Reading a minibinder's interface, mutation by mutation

A methionine lies in the middle of a largely nonpolar helical patch on the target, a cyclic nucleotide-binding domain-containing protein from Anaerolineae. A 76-residue minibinder is modelled against this patch. All structures and all rises or falls in binding described here come from computation, and none has been checked by experiment.

Target sequence: MPAAAHSSSERRGEKPMTIISLLKKADILNGLSESQLEKVAGLWREQTCNTDDIIFKENDASSELYLIQDGLVEITLSVPEPGTERSIVTLGKGQIFGEMALVDEGPRSASARCIADGTRLWVAERADFISLCEEDTSIGFTVMKNIAADLSFKLRLINLTRKEPG

Starting binder: DDDDDDDDAYELLEKAIDIAEELLERNPGGPEAGAFKALKIVLRFALKQGNKDEEYAKFAFKVFKFLKEYKAAQKQ

Predicted complex (target, then binder):
Amino acid sequence: MPAAAHSSSERRGEKPMTIISLLKKADILNGLSESQLEKVAGLWREQTCNTDDIIFKENDASSELYLIQDGLVEITLSVPEPGTERSIVTLGKGQIFGEMALVDEGPRSASARCIADGTRLWVAERADFISLCEEDTSIGFTVMKNIAADLSFKLRLINLTRKEPG
Amino acid sequence: DDDDDDDDAYELLEKAIDIAEELLERNPGGPEAGAFKALKIVLRFALKQGNKDEEYAKFAFKVFKFLKEYKAAQKQ
Repeated sequence: MPAAAHSSSERRGEKPMTIISLLKKADILNGLSESQLEKVAGLWREQTCNTDDIIFKENDASSELYLIQDGLVEITLSVPEPGTERSIVTLGKGQIFGEMALVDEGPRSASARCIADGTRLWVAERADFISLCEEDTSIGFTVMKNIAADLSFKLRLINLTRKEPG
Repeated sequence: DDDDDDDDAYELLEKAIDIAEELLERNPGGPEAGAFKALKIVLRFALKQGNKDEEYAKFAFKVFKFLKEYKAAQKQ
């Protein structure tokens, strides 16, 4: 029947502790100190989804980025064939997606779909994240450096596939 | 007046932005377009911060070198 404890006490401190160990695993936050991660931890709120829930669609307005606490998210892109989407990547615990919101004010360039029941996400507003980066330039520089590294890696993969057509 | 030491990293970031723009313009609908658009924004953010420490200079050099090599590899 009912769970023994469904109410939560004040979560001061615990929210930063729980999400901080996850933030330490996120590539775009690599190199941030514990105190910097505490500032970043304050930006996020929880969200859950189940298999087939759409987190965002290609061409939606973009204002949020996401961090996976647990579960799986699939990134897809529409292809010229009608009614068809191509899976680009599957993301899991500790990975961030939708981070292009930080560096691209245009609409979403891909769709994000939940593909595991009980997937738990942390969600942050782009505006809040950018404000923190501008207020704490050490955080801002580290985050942007890491995004550049990730983008460089993705570009290298694309270039390698082009270089070897057969 | 101050010398040009700060401008080396700043100049490298500006050159990196130019290369990213050139690569984007060559194939604006290609699979790299989103990444180059994002890199331009990241590099402009770094340029606007104007940080002058050693890590900033390393970043500027690393990104410039990456983009220069990427551009060269595309020409075969």

The binder initially lays its second helix across the target's V103, M144 (that central methionine), A148, L151 and L155, while its third helix meets the target's F141 and K145. Each step mutates the parent, meaning the best design up to that point. Mutations always refer to the binder.

What follows from A35L and V42A, both in the second helix? Predicted affinity increases greatly. Where A35 reached only the target's L155, leucine also meets A148, L151 and S152. Position 42 moves the other way: valine touched the target's V103, M144, I147 and A148, and alanine keeps just M144. The pose shifts, giving binder K37 a salt bridge to target D104 and breaking the one from binder E32 to target R162. Plausibly the leucine fills spare room while the alanine lets the helix settle, though their contributions are not separated here. This design becomes the parent.

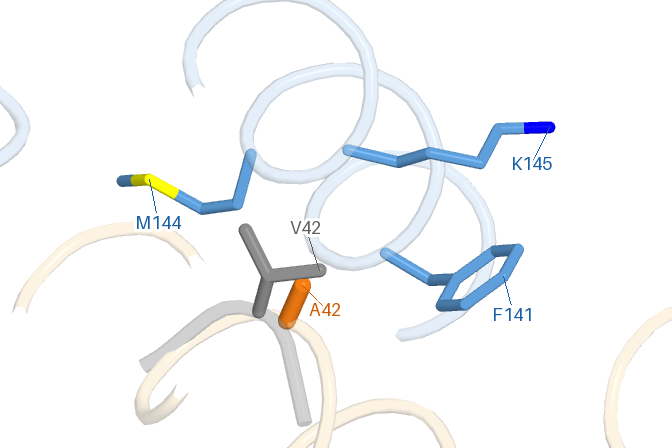
V42A near target F141, M144 and K145, with the old binder laid onto the new pose; the old side chain is gray, the new one orange and the target's residues blue. Throughout, dashed lines are the polar contacts of just the one model drawn; some don't hold up in repeat predictions, and the text doesn't count them.

How do A42E and A46M, a turn apart on the second helix, fare? The calculation strongly disfavors them. In the parent, these alanines face the target's M144 and F141 respectively. The variant has no reliable placement, so its contacts are unknown. Both side chains grow and one brings a charge to a nonpolar surface, so crowding or charge burial could be responsible. The parent stays.

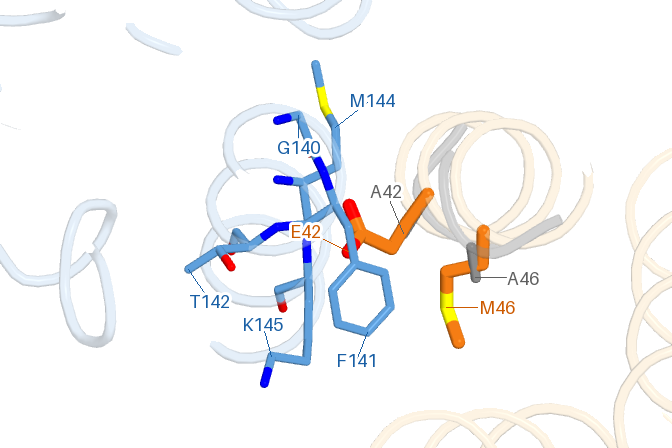
A42E and A46M laid onto the parent's pose, near target F141, M144 and K145.

What about P31N in the loop before the second helix, with L35P and K48Y in the helix itself? The predicted effect is strongly negative. Binder P31 had grazed the target's L155, L35 had covered the stretch from A148 to L155, and K48 had rested against T137. No trustworthy complex emerges. Proline lacks the backbone NH used in helical hydrogen bonds, making L35P a reasonable suspect, but it is not tested alone. None is kept.

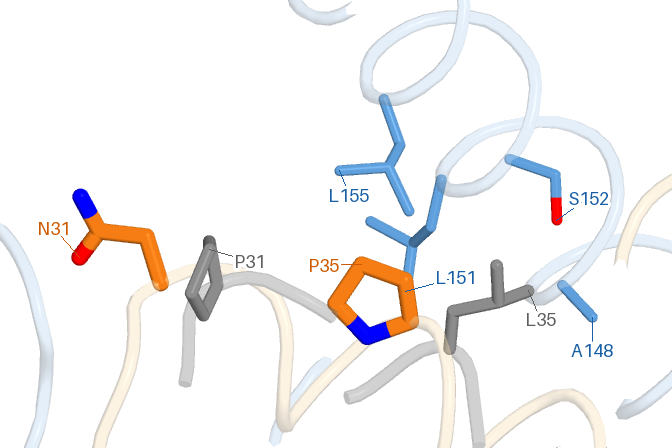
L35P and P31N, with target A148, L151, S152 and L155.

How does the second helix respond to A38L and A42R? Predicted affinity decreases sharply. The parent's A38 sits against target V103 and A148, and its A42 against M144. The variant cannot be placed with confidence. Alanines in direct contact imply a close approach, which leucine and a long, charged arginine may obstruct. The parent is retained.

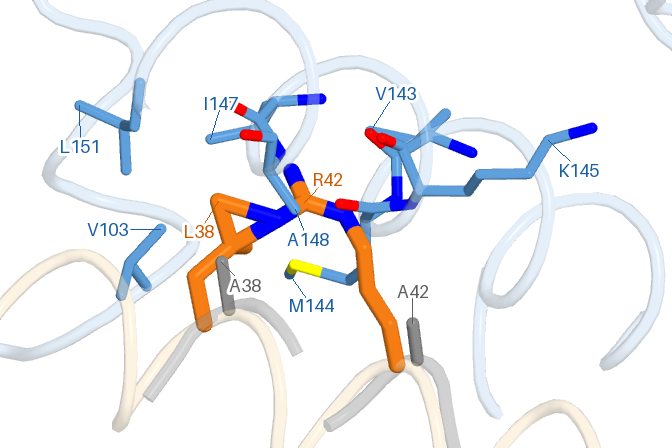
A38L and A42R laid onto the parent's pose, near target V103, M144, I147 and A148.

What do L35N, K37N and K48R do along the same helix? Together they are predicted to be harmless, with no real gain. N35 keeps the target's L151 and L155 but gives up A148 and S152. N37 loses the salt bridge to target D104 and only brushes V103, while R48 leaves T137. The pose shifts: binder I41 and A42 part from target M144, but binder E32, F36 and A38 pick up target I158, L155 and L151 respectively. These new contacts may offset the losses. The parent is unchanged.

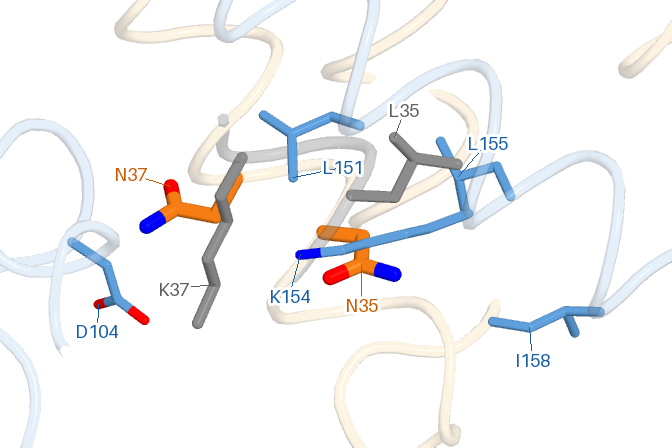
L35N and K37N near target D104, L151 and L155, with the old binder laid onto the new pose.

What happens with I41L in the second helix and Y56F and K58E in the third? The calculation disfavors the set. Binder L41 touches the target's V103 and M144 just as isoleucine did, and position 58 has no lasting contact with either charge. The visible loss is at 56, where tyrosine lay against target F141 and phenylalanine does not stay engaged. That could explain the decline, although the mutations are not separated. The set is dropped.

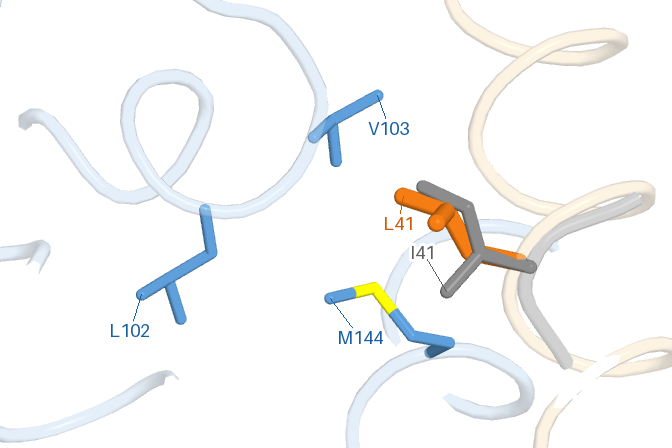
I41L beside target L102, V103 and M144.

How are L35M and K48W in the second helix received, along with F59H in the third? They are predicted to be very harmful. The parent's L35 lay among target A148, L151, S152 and L155, its K48 by T137, and its F59 against F141 and K145. The variant's pose is too uncertain to interpret. Histidine is a more polar partner for F141, tryptophan is bulky and methionine is more flexible than leucine, so any could contribute. The parent stands.

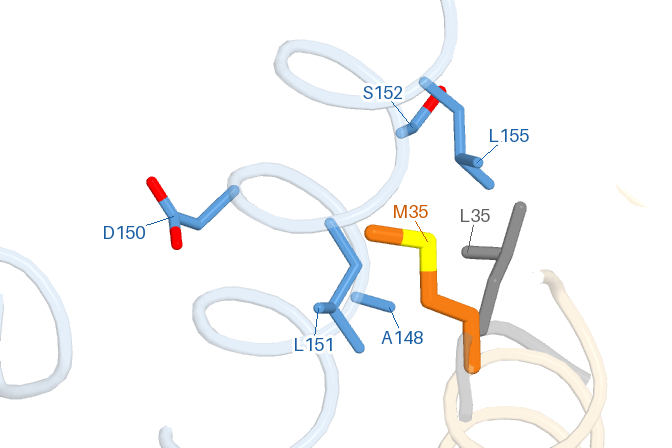
L35M laid onto the parent's pose, near target A148, L151, S152 and L155.

What comes of I41L and Q49A in the second helix, combined with K68R in the third? Predicted affinity increases. L41 again preserves the contacts with target V103 and M144. Binder Q49 had hydrogen-bonded to target T137 and touched S138, whereas alanine only skims T137. Position 68 makes no persistent contact before or after. The contacts do not explain the gain, though they suggest that the hydrogen bond is dispensable. All three mutations pass into the new parent.

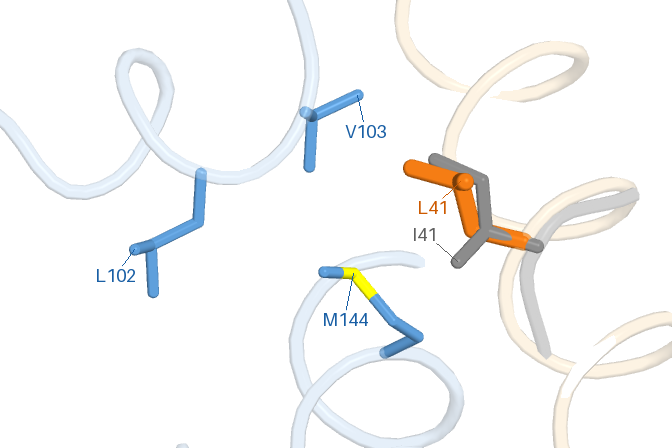
I41L with target L102, V103 and M144.

Where do A46W in the second helix and E55V in the third lead? The predicted effect is negative, and large. Both original residues touched the target's F141, and E55 also formed a salt bridge with its K145. Neither replacement holds a contact, and binder A38 loses target V103. Valine cannot pair with a lysine's charge, and tryptophan may be too large for the alanine's place. The parent is kept.

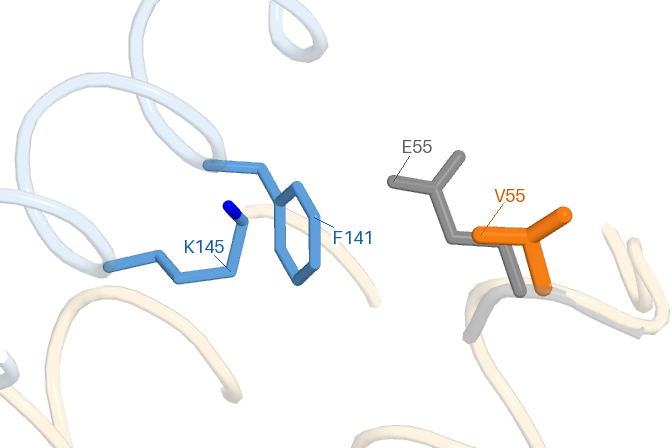
E55V near target F141 and K145.

What is the result of K48T in the second helix with Y56D in the third? The pair is heavily disfavored by the calculation. Binder K48 had only glancing contact with target E134 and T137, and threonine has nothing steady. D56 still reaches target F141, but binder E55 no longer does. A small carboxylate is probably a poor substitute for an aromatic ring beside that phenylalanine, though K48T may share the blame. Neither is carried forward.

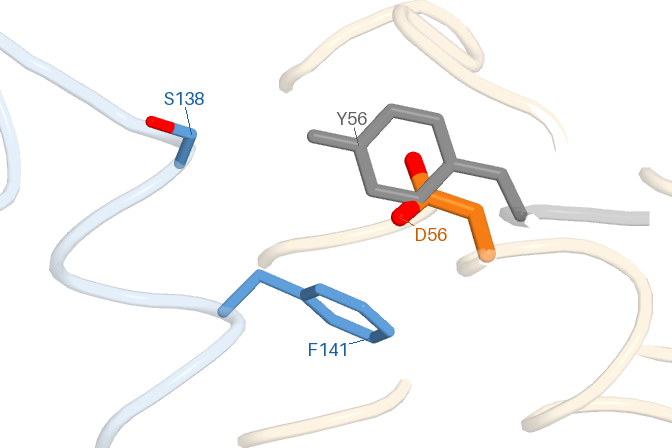
Y56D beside target S138 and F141.

How do the second-helix neighbors L41V and A42M perform? Predicted affinity decreases steeply. The shorter V41 keeps target M144 but loses V103. M42 extends beyond M144 to the target's F141 and K145, while binder E55 loses both of those partners, salt bridge included. The methionine appears to intrude on the glutamate's space, a reminder that added contacts can cost existing ones. The parent remains.

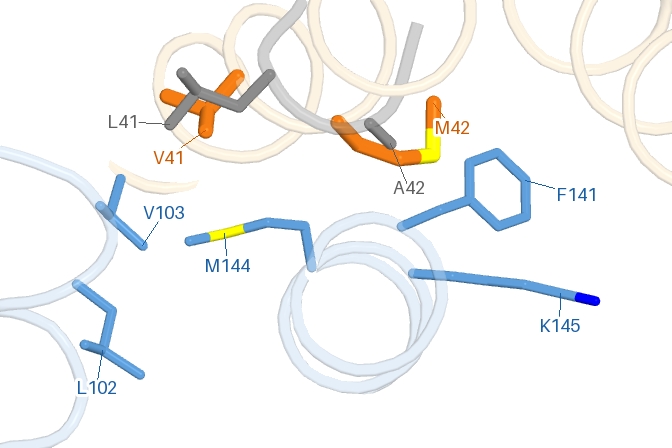
A42M and L41V among target V103, F141, M144 and K145.

What about E32A and F45Y in the second helix, plus Y70F in the third? Predicted affinity is essentially unchanged. Y45 keeps phenylalanine's contacts with target C133, E134, T137, G140, F141 and M144, and adds a hydrogen bond to E134. Meanwhile, A32 has only a faint contact with target L155, which binder L35 also loses. Position 70 stays clear of the target. The hydrogen bond may be worth little or be offset by the losses. The parent is not replaced.

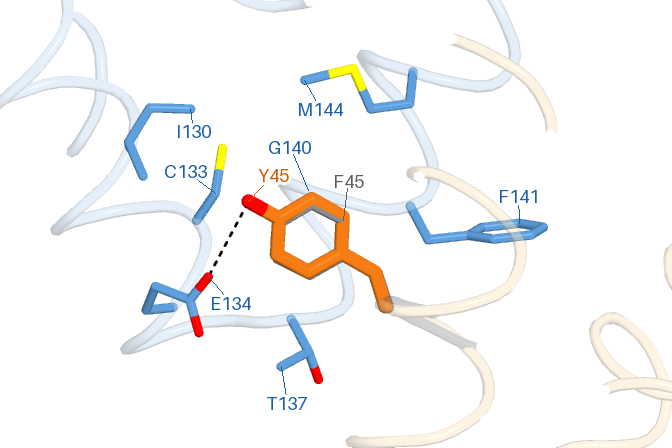
F45Y among target C133, E134, T137, G140, F141 and M144.

What do Y56F and E69D, both in the third helix, bring? They are predicted to be harmful. This time F56 keeps its contact with target F141, and neither acid at 69 engages the target, so the contacts offer no explanation. Still, both variants carrying Y56F decline, which hints that the tyrosine's hydroxyl matters. The parent continues.

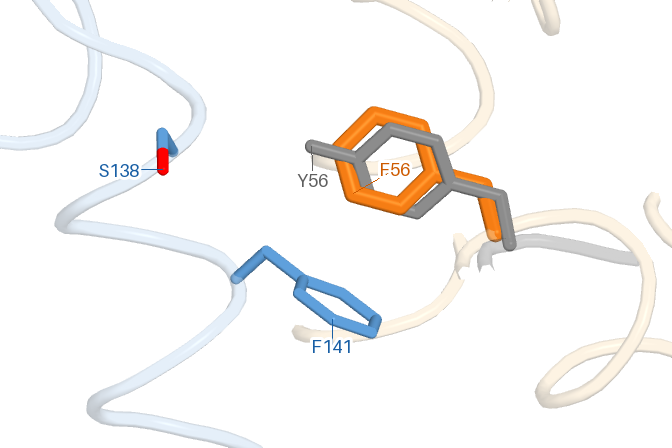
Y56F next to target S138 and F141.

How does L35A in the second helix fare alongside Y70F in the third? The calculation disfavors them by a wide margin. Alanine retains only the target's L151, giving up A148, S152 and L155. F70, where tyrosine had no stable contact, now grazes target N159. Binder A42 gains target K145 and binder F66 gains target R156, without making up the deficit. Since Y70F appeared earlier in a neutral variant, the smaller side chain at 35 is the likelier cause. Both are discarded.

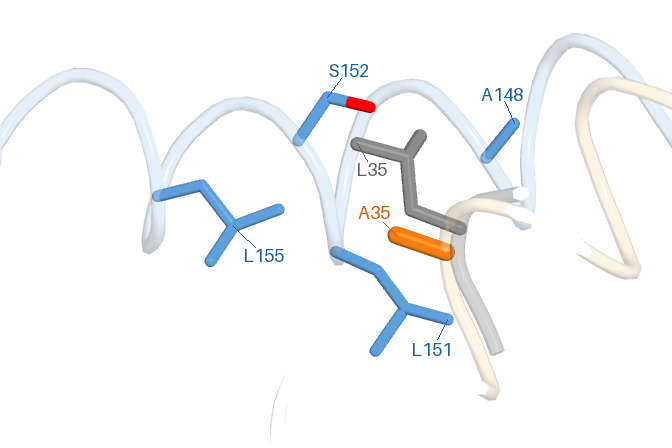
L35A facing target A148, L151, S152 and L155.

What follows from K37E and L39Y in the second helix? The predicted effect is neutral. E37 gives up lysine's salt bridge with target D104 and lies against V103 instead, while Y39 touches target A148 as leucine did. Along with the earlier K37N variant, this suggests that the bridge is not essential. The parent stays.

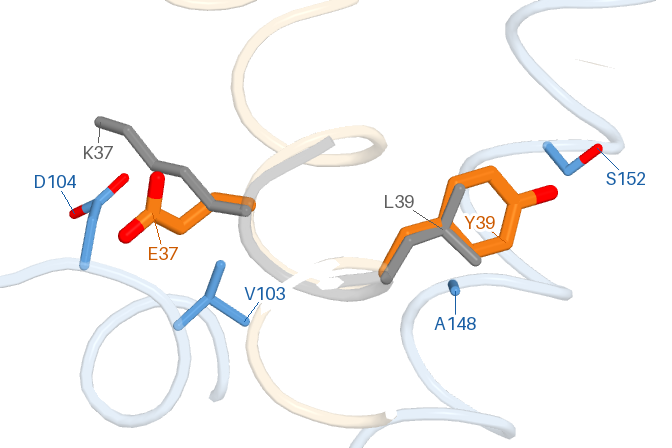
K37E and L39Y near target V103, D104, A148 and S152.

The best design overall carries A35L, I41L, V42A, Q49A and K68R. It is predicted to bind far better than the start, with a confidently modelled interface.

Final binder: DDDDDDDDAYELLEKAIDIAEELLERNPGGPEAGLFKALKLALRFALKAGNKDEEYAKFAFKVFKFLREYKAAQKQ

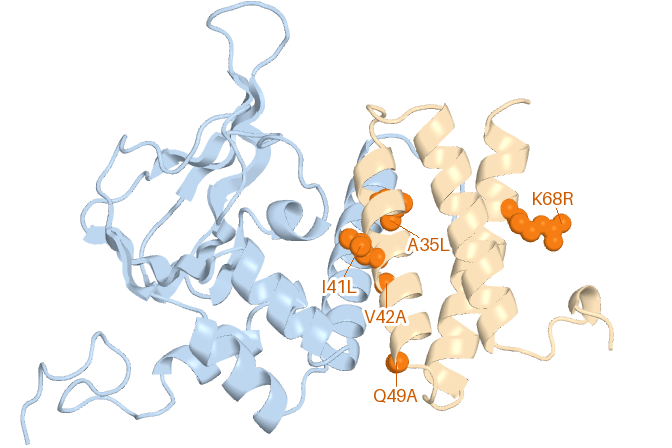
The whole final complex, with the target pale blue, the binder pale orange and the side chains that differ from the start as orange spheres.

What does this target want from a binder? Allowing for the fact that mutations came in groups, the predictions favor a helix with small side chains in the middle of its contact face and larger nonpolar ones around them. Alanines at binder 38, 42 and 46 fit against the target's V103, M144 and F141 respectively. Leucine at 35 covers target A148, L151, S152 and L155, although asparagine was tolerated in a shifted pose. Leucine or isoleucine at 41 spans target V103 and M144, and phenylalanine or tyrosine at 45 covers the surface from C133 to M144.

On the third helix, the predictions favor Y56 and F59 around target F141, with E55 pairing with target K145. The binder's salt bridge to D104 and hydrogen bond to T137 appear optional. The changes to avoid, on this computed evidence, are bulk or charge at the three alanines, proline or alanine at 35, and replacement of the third-helix residues that surround F141.